# Building an Interface Around a Tryptophan: A Minibinder Against a Plasmid Stabilization Protein

A large tryptophan marks the site studied here, with greasy side chains, arginines and a threonine around it. The target is a plasmid stabilization protein from Planctomycetota, and the sequence shown may be only one of its domains. The binder is a 70-residue minibinder. Everything said here about structure and binding is computed; none of it has been measured at the bench.

Target: MTYTVVWKPAAEDELARMWTDAADRAAVTAAANDIDRLLGSSPHDQGESRSGAVRVMFLHPLGVFFHTEDEDRIVSVLRVWRVT

Starting binder: MEELFAAFRTAAQYFLEDPENVELLQRQIEMLQELAEEYDDFTEEDIIDLFKYLVKFFIYLERLAKEKEQ

Backbone model:
């Protein structure tokens, strides 16, 4: 694991709310765990936006806005939403 | 900058057909506006690029849904 992944309070709250309401809770949990793992190992390989401080990544059924601090080796998951 | 975000929220209904996807995109634009207030290294170009990417993704999802019904 190369980066420390931090889930901001807003993202944690959003994940908890969607998990509570989800019919597919296992899929939500698995996607969140996969996002955490991928951002921890190779955050610059994720998503499509290459410019700016905030980038976006989709991993069904979730999408996240995240921010990478290379100097500190920190990736912050800022917001999370359900794609479908 | 507020006017840009408001324009994008309005435009969402013209890019997408599914009302649930329109609402989702509008919420993501609201999230992006809040993040732009927290992070001062956001430019208008960055916001436009993120919006384009989000719209493209939802258009792709709507296309997939139509193809499955055939």
């Amino acid at each position: 694991m190369t980066y420390t992944v931090v889930w901001k309070p807003a993202a944690e709250d959003e994940l908890a709310r969607m998990w509570t309401d989800a019919a597919d809770r296992a899929a939500v949990t698995a996607a969140a765990n996969d996002i955490d793992r991928l951002l921890g190992s190779s955050p610059h390989d994720q998503g499509e936006s290459r410019s700016g401080a905030v980038r976006v990544m989709f991993l069904h059924p979730l999408g996240v806005f995240f921010h990478t601090e290379d100097e500190d080796r920190i990736v912050s998951v800022l917001r999370v939403w359900r794609v479908t | 900058m507020e006017e840009l975000f408001a324009a994008f929220r309005t435009a969402a209904q013209y890019f997408l057909e599914d009302p649930e996807n329109v609402e989702l995109l509008q919420r993501q634009i609201e999230m992006l506006q809040e993040l732009a207030e927290e992070y001062d290294d956001f430019t208008e170009e960055d916001i436009i690029d993120l919006f384009k990417y989000l719209v493209k993704f939802f258009i792709y999802l709507e296309r997939l849904a139509k193809e499955k019904e055939q």

The tryptophan is the target's Trp81. Beside it lie the target's Phe65, Arg79 and Val83, with Val54, Val56 and Phe58 further along. The binder covers them with helix 2, a loop and helix 3. Each step below tests substitutions on the best design so far; try to guess each result before reading it.

## Helix 2 and the end of helix 3, near Trp81 and Val83

The first step is p.Leu24Met/p.Gln28Arg/p.Leu50Glu. In the binder, Leu24 lightly meets the target's Arg82 and Val83, Gln28 lies against Trp81, and Leu50 against Val56. If the binder is given all three, it will likely bind the target much worse. The starting design stays the best so far. The model gives no reliable placement for the new side chains; a charged Glu50 beside greasy Val56 may contribute, but the three cannot be separated.

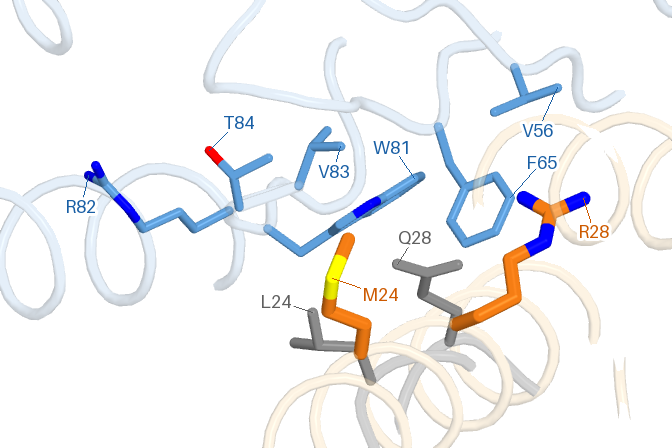
Binder substitutions p.Gln28Arg and p.Leu24Met near target Val56, Phe65, Trp81, Arg82, Val83 and Thr84, with old side chains gray, new ones orange and target residues blue. Only one of the repeated predictions is pictured each time, with dashes for its possible hydrogen bonds; a bond that most other predictions lack is treated as absent in the text.

The next step is p.Leu61Gln, on helix 3, where the binder's leucine just reaches the target's Val83. With it installed, the binder will, by prediction, prove a far inferior binder, so Leu61 stays. The variant has no dependable pose, and so slight a contact does not explain so large a drop.

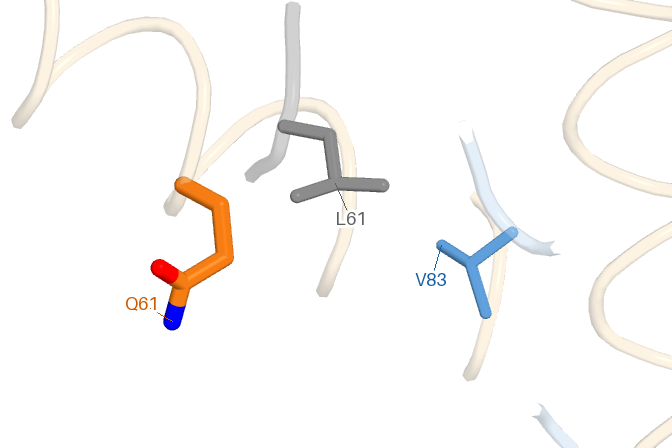
Binder substitution p.Leu61Gln near target Val83, laid onto the earlier pose.

Now p.Leu24Gln is tried alone. The binder's Leu24 grazes the target's Arg82 and Val83. p.Leu24Gln / the target: strongly unfavorable, by prediction. Leu24 is kept. Again the new side chain cannot be placed with confidence, and the contacts leave the result unexplained.

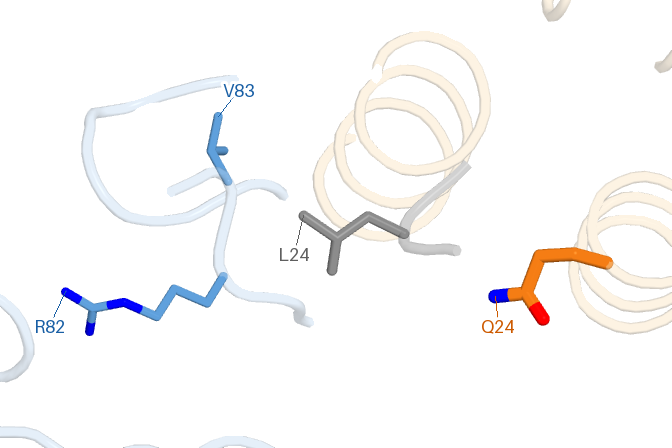
Binder substitution p.Leu24Gln near target Arg82 and Val83, laid onto the earlier pose.

## Positions 28 and 50, facing Trp81 and Val56

This step is p.Arg27Gln/p.Gln28Gly/p.Leu50Asn. The binder's Arg27 has no steady contact, Gln28 lies against the target's Trp81, and Leu50 against Val56. When you put the trio into the binder, predicted affinity for the target rises sharply. All three are carried forward.

In the model, Gln27 and Gly28 only skim Trp81, and Gly28 also skims Phe65. Asn50's side chain hydrogen-bonds to the backbone of the target's Val54, something leucine cannot do, which may help. Elsewhere, Leu24's backbone bonds to Trp81 while its side chain meets Val83, and Leu54 reaches Trp81. No single substitution can claim the gain.

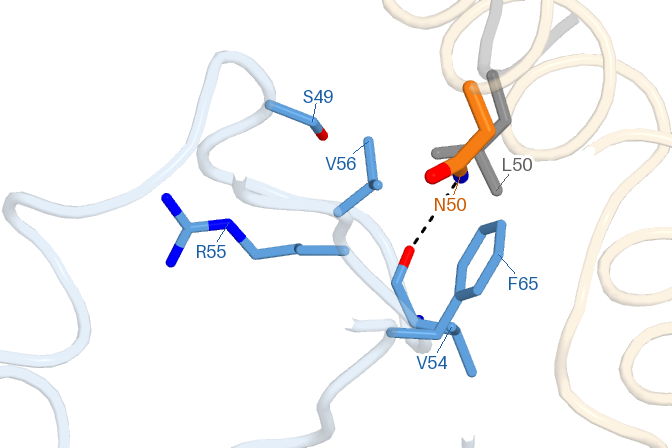
Binder substitution p.Leu50Asn near target Ser49, Val54, Arg55, Val56 and Phe65.

The following step is p.Gly28Gln/p.Asn50Leu/p.Lys56Glu. Gly28 and Asn50 make the contacts just described, and the binder's Lys56 forms a salt bridge with the target's Glu48. The modeled complex suggests that the trio, versus the best design so far, loosens binding to the target. None is kept.

Gln28 regains Trp81, and Leu50 touches Arg55 and Val56. Tyr39 gains His67, and Asp46 a hydrogen bond to Ser51. But Leu24 loses Trp81 and Val83, and Leu54 loses Trp81. Glu56 has no steady partner; its negative charge near Glu48 is a likely cost, though not an isolated one.

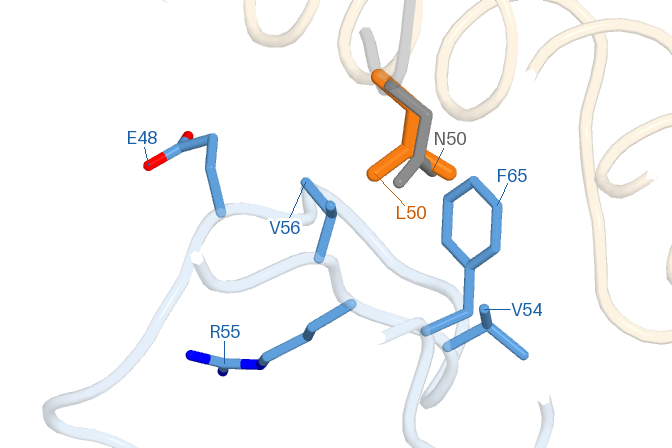
Binder substitution p.Asn50Leu near target Glu48, Val54, Arg55, Val56 and Phe65.

## Glu34, the loop and Phe58

Next comes p.Glu34Tyr/p.Asp41Phe/p.Asp46Asn. The binder's Glu34 forms a salt bridge with the target's Arg79, Asp41 brushes Ala53, and Asp46 brushes Gly52 and Ala53. For binding to the target, the trio is predicted to be very harmful, and the best design so far is unchanged. No trustworthy pose shows the new contacts. Tyrosine cannot replace Glu34's charge opposite Arg79, one plausible factor among three.

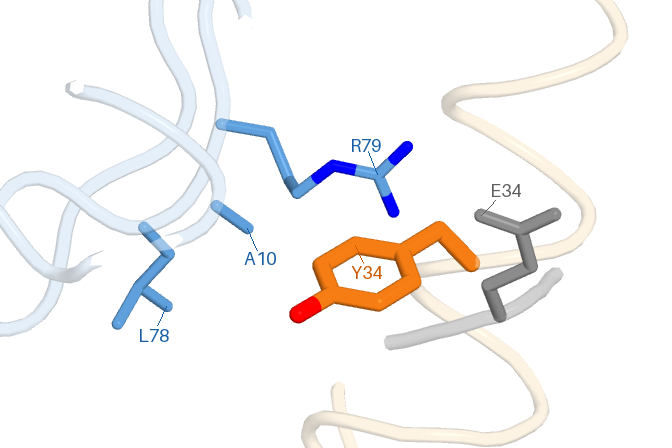
Binder substitution p.Glu34Tyr near target Ala10, Leu78 and Arg79, laid onto the earlier pose.

A single substitution follows: p.Phe58Leu, where the binder's phenylalanine lies against the target's Val83. If the binder is given this leucine, it will likely bind the target much worse. Phe58 stays. Leu58 finds no steady contact, probably because it is smaller and lacks the aromatic ring. Leu24's backbone bond to Trp81 and Leu61's contact with Thr84 also vanish, although Asn50 gains a bond to the backbone of Val56.

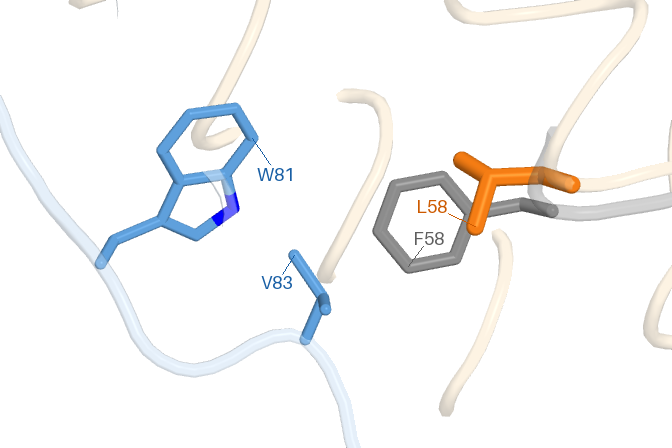
Binder substitution p.Phe58Leu near target Trp81 and Val83.

Then p.Glu34Met/p.Leu35Gly/p.Phe58Val is tested. Glu34 pairs with the target's Arg79, Leu35 covers Phe65, Leu78 and Arg79, and Phe58 meets Val83. With the trio installed, the binder will, by prediction, prove a far inferior binder; it is set aside. The new contacts are unresolved. All three changes remove charge or bulk the site was using, a likely but shared cause.

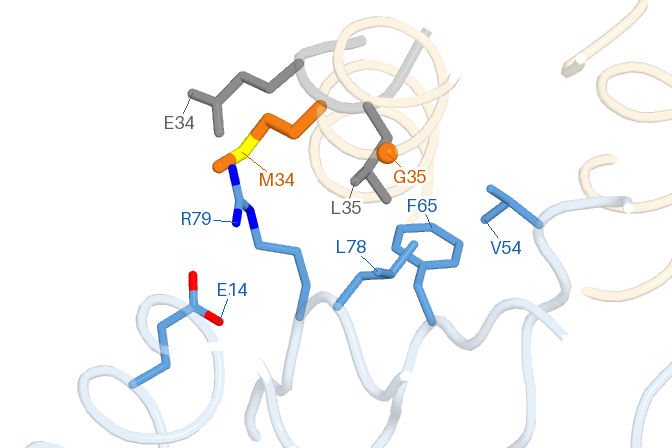
Binder substitutions p.Leu35Gly and p.Glu34Met near target Glu14, Val54, Phe65, Leu78 and Arg79.

The next step is p.Phe42Tyr/p.Tyr53Arg/p.Phe57Ile. In the binder, Phe42 meets the target's Val54, Tyr53 meets Glu48 and Ser49, and Phe57 meets Phe58 and Val83. p.Phe42Tyr/p.Tyr53Arg/p.Phe57Ile / the target: strongly unfavorable, by prediction. The best design so far stands. With no settled pose for the new residues, the contacts cannot say which change matters.

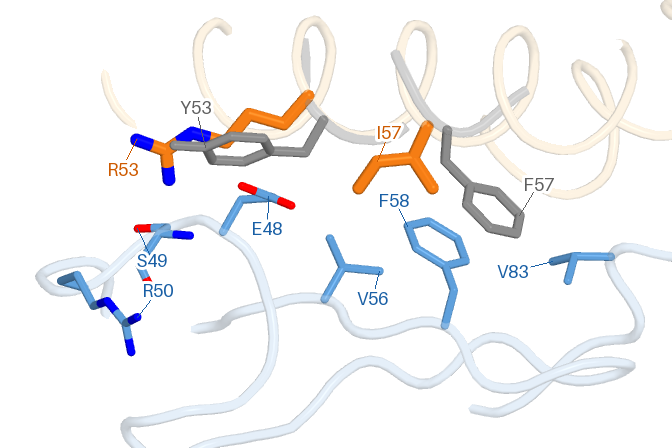
Binder substitutions p.Tyr53Arg and p.Phe57Ile near target Glu48, Ser49, Arg50, Val56, Phe58 and Val83, laid onto the earlier pose.

Position 42 is now tested alone, with p.Phe42Ile. The binder's Phe42 sits in the loop against the target's Val54. When you put isoleucine there, predicted affinity for the target rises. Ile42 is carried forward. It keeps the Val54 contact, so a compact greasy side chain seems sufficient here, and Asn50 gains a hydrogen bond to the backbone of Val56.

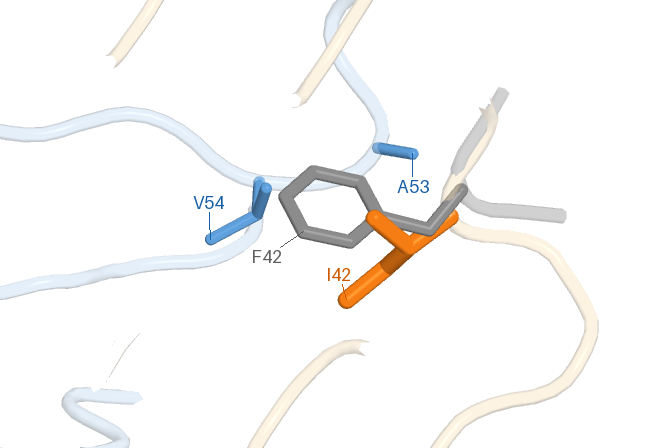
Binder substitution p.Phe42Ile near target Ala53 and Val54.

## Helix 2 across Phe65, Arg79 and Trp81

This step is p.Met31Gln/p.Asp41Gln/p.Phe57Tyr. The binder's Met31 covers the target's Phe65, Arg79, Val80 and Trp81; Asp41 brushes Ala53; Phe57 meets Phe58 and Val83. The modeled complex suggests that the trio, versus the best design so far, loosens binding to the target. It is not kept.

Gln31 hydrogen-bonds to Arg79 and still touches Phe65, but leaves Val80 and Trp81; its polarity may suit that greasy patch less well. Gln41 and Tyr57 keep the old contacts. Leu24 gains Thr84, Glu38 a salt bridge with Arg79, and Asn50 Phe65, while Tyr53 loses Gly47 and Phe58.

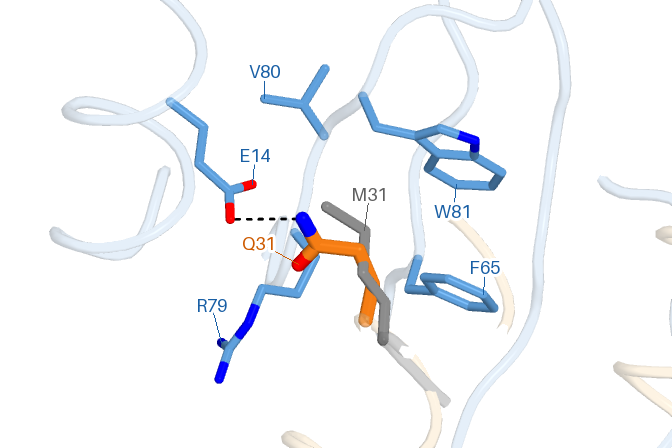
Binder substitution p.Met31Gln near target Glu14, Phe65, Arg79, Val80 and Trp81.

Next is p.Gly28Ala/p.Glu34Phe/p.Asp41Pro. Gly28 skims the target's Phe65 and Trp81, Glu34 pairs with Arg79, and Asp41 brushes Ala53. For binding to the target, the trio is predicted to be very harmful, and all three are dropped. The model offers no firm pose. Phe34 cannot restore the lost charge pairing, which may be part of the cost.

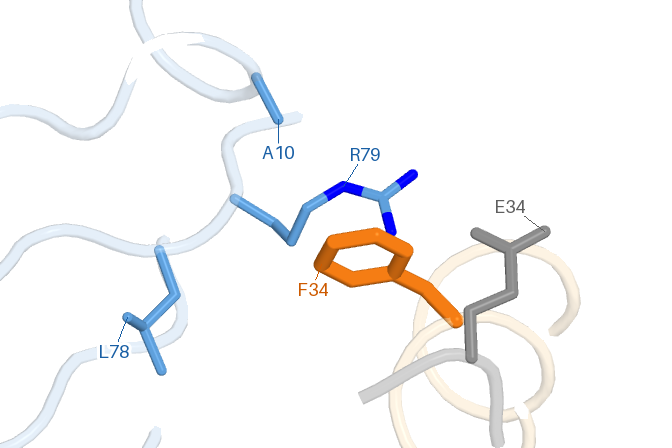
Binder substitution p.Glu34Phe near target Ala10, Leu78 and Arg79, laid onto the earlier pose.

The step after is p.Tyr39Phe/p.Asp46Ile/p.Phe58Leu. The binder's Tyr39 lightly touches the target's Lys8 and Leu78, Asp46 touches Ser51, and Phe58 touches Val83. If the binder is given the trio, it will likely bind the target much worse. The best design so far remains. Phe39 holds Leu78, and Ile46 grazes Ala53 and Val54. Leu58 again finds no steady partner, and Leu61 loses Thr84. The smaller side chain at 58 probably contributes, as it did alone.

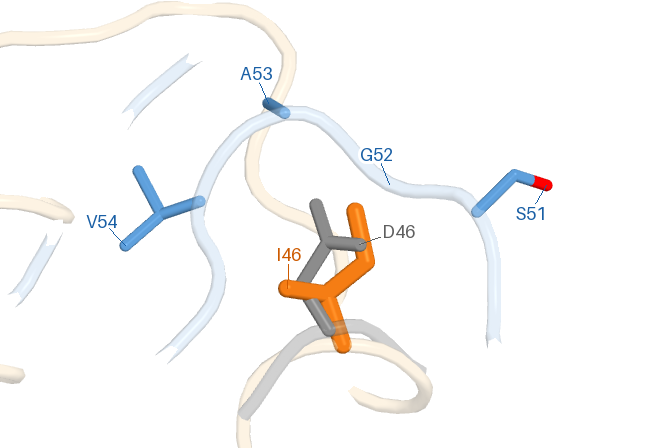
Binder substitution p.Asp46Ile near target Ser51, Gly52, Ala53 and Val54.

Now p.Leu24Tyr/p.Met31Tyr/p.Leu32Ile is tried. Leu24 bonds through its backbone to the target's Trp81 and touches Val83; Met31 covers Phe65, Arg79, Val80 and Trp81; Leu32 meets Phe65. With the trio installed, the binder will, by prediction, prove a far inferior binder, and the trio is discarded. Two bulky tyrosines may fit poorly, but no clear pose confirms it.

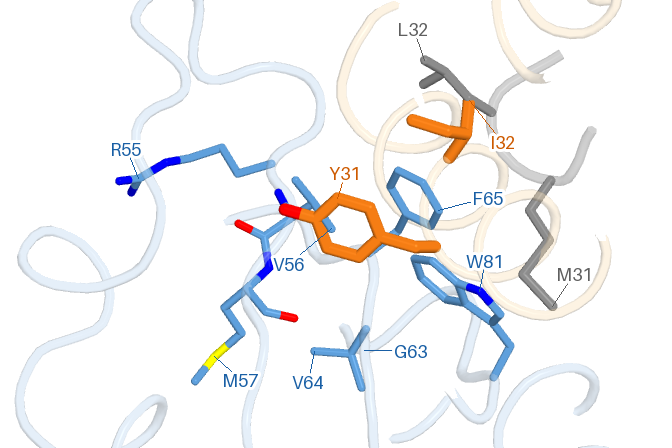
Binder substitutions p.Met31Tyr and p.Leu32Ile near target Arg55, Val56, Met57, Gly63, Val64, Phe65 and Trp81, laid onto the earlier pose.

The next step is p.Leu32Met/p.Leu54Met/p.Phe57Leu. Leu32 meets the target's Phe65, Leu54 meets Phe58, Phe65 and Trp81, and Phe57 meets Phe58 and Val83. p.Leu32Met/p.Leu54Met/p.Phe57Leu / the target: unfavorable, by prediction. The trio is not kept.

Met32 holds Phe65, and Met54 swaps Phe58 for Val56. Leu57 loses Val83, perhaps because it is smaller than phenylalanine. The binder's Phe58 gains Trp81, while Asn50 loses its bond to Val56.

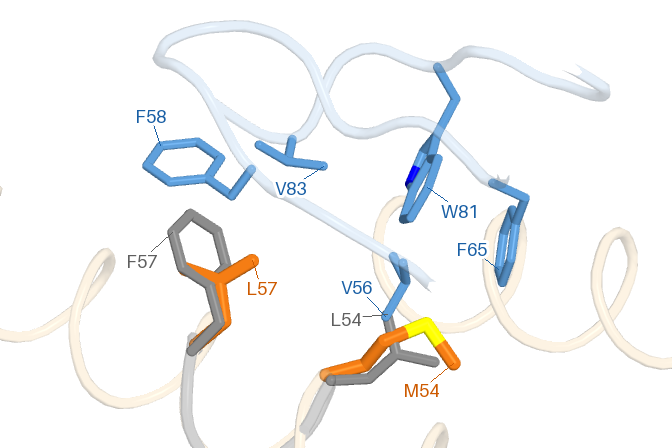
Binder substitutions p.Leu54Met and p.Phe57Leu near target Val56, Phe58, Phe65, Trp81 and Val83.

Position 28 is then tested alone with p.Gly28Ser; the binder's glycine skims the target's Phe65 and Trp81. When you put serine there, predicted affinity for the target falls sharply, so Gly28 stays. Ser28 actually gains a hydrogen bond and closer contact with Trp81. Yet Leu24 loses Trp81 and Val83, and Met31 loses Val80. Even this small added side chain may disturb its neighbors.

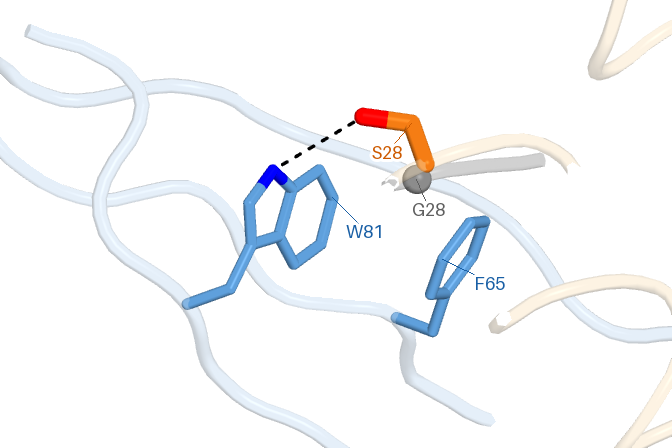
Binder substitution p.Gly28Ser near target Phe65 and Trp81.

## Helix 3 and the Thr84 corner

This step is p.Leu24Gln/p.Tyr53Val/p.Phe57Tyr/p.Leu61Gln. Leu24 bonds through its backbone to the target's Trp81 and touches Val83. Tyr53 meets Gly47, Glu48, Val56 and Phe58; Phe57 meets Phe58 and Val83; Leu61 meets Thr84. The modeled complex suggests that the four, versus the best design so far, tighten binding to the target. All are carried forward.

Gln24 keeps its backbone bond to Trp81, touches Arg82 and Val83, and its side chain hydrogen-bonds to Thr84, including its backbone. Tyr57 adds a bond to Thr84's backbone. These polar groups probably suit Thr84, though credit is shared. Val53 meets Glu48, Ser49 and Val56, and Gln61 just grazes Thr84. Asn21 gains a bond to Thr84 and Gln27 firmer contact with Trp81; Met31 loses Val80.

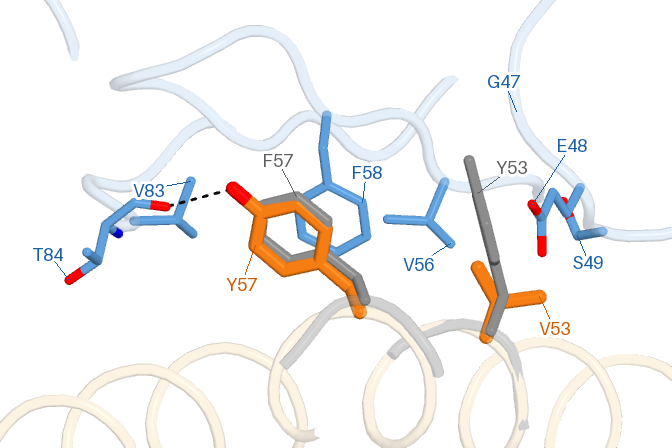
Binder substitutions p.Tyr53Val and p.Phe57Tyr near target Gly47, Glu48, Ser49, Val56, Phe58, Val83 and Thr84.

Next is p.Tyr57Asp alone. The binder's Tyr57 touches the target's Phe58 and Val83 and bonds to Thr84's backbone. For binding to the target, this substitution is predicted to be harmful, and Tyr57 stays. Asp57 keeps Phe58 and bonds to His60, but loses Val83 and Thr84, likely because it is small and has no ring. Asn21 also loses Thr84, despite new contacts from Gln24 to Thr84, Met31 to Val80 and the binder's Phe58 to the target's Phe58.

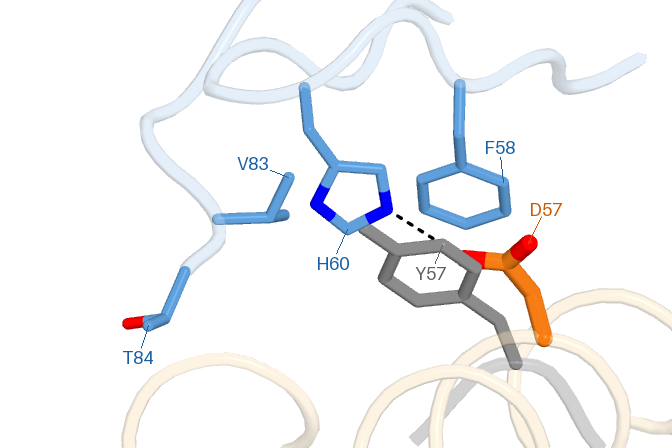
Binder substitution p.Tyr57Asp near target Phe58, His60, Val83 and Thr84.

The step that follows is p.Leu32Gln/p.Asp49Phe/p.Val53Arg/p.Leu54Lys. Leu32 meets the target's Phe65; Asp49 touches Ser49 and bonds to the backbone of Arg50; Val53 meets Glu48, Ser49 and Val56; Leu54 meets Phe58, Phe65 and Trp81. If the binder is given all four, it will likely bind the target much worse. None is kept. No pose is reliable, but placing a charged Lys54 among three aromatic residues is a plausible cost.

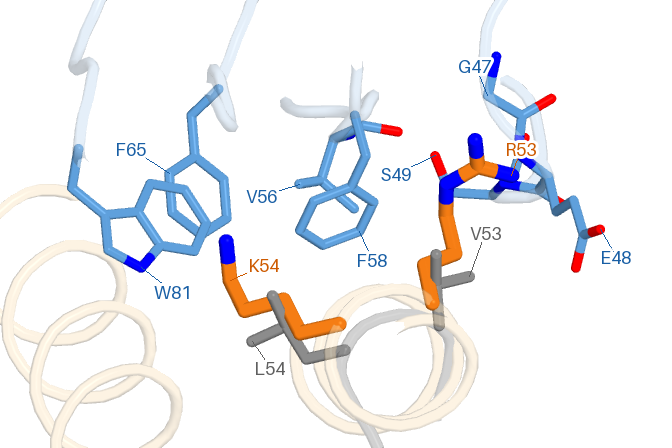
Binder substitutions p.Val53Arg and p.Leu54Lys near target Gly47, Glu48, Ser49, Val56, Phe58, Phe65 and Trp81, laid onto the earlier pose.

## The finished interface

The overall best is the design carrying p.Leu24Gln/p.Arg27Gln/p.Gln28Gly/p.Phe42Ile/p.Leu50Asn/p.Tyr53Val/p.Phe57Tyr/p.Leu61Gln. It is predicted to bind far better than the starting design.

Final binder: MEELFAAFRTAAQYFLEDPENVEQLQQGIEMLQELAEEYDDITEEDIIDNFKVLVKYFIYQERLAKEKEQ

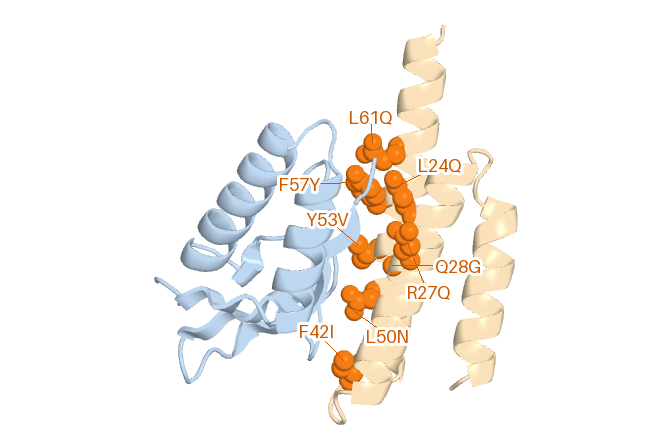
The whole final complex, with the target pale blue, the binder pale orange, and side chains that differ from the start shown as orange spheres.

## What this target wants from a binder

The predictions favor a greasy center with polar groups around it. Binder Met31, Leu32, Leu35 and Leu54 cover the target's Phe65, Arg79 and Trp81. Replacements there always came in groups and always lost, so keeping these residues is sensible but not proven one by one. Phe58 is firmer: leucine alone is predicted to be much worse, so this spot favors the aromatic ring against Val83.

Position 28 favors glycine. Serine alone costs a great deal even while gaining contact with Trp81, a reminder that more contact at one residue need not mean better predicted binding. Position 42 favors isoleucine over phenylalanine against Val54.

At position 57, tyrosine clearly beats aspartate, reaching both Val83 and the backbone of Thr84. Asn50 fits the exposed backbone at Val54 and Val56, though it was never tested alone. Glu34 and Lys56 pair with Arg79 and Glu48, so it is prudent to keep their charges; every replacement lost, but always in company.

Glutamine at 24 or 61 is the lesson in context. Each is predicted to hurt badly alone in the starting design, yet both belong to the winning group in a later one. Here the predictions favor retesting a polar residue near Thr84 once its surroundings have changed, and avoiding charge or lost bulk in the greasy center.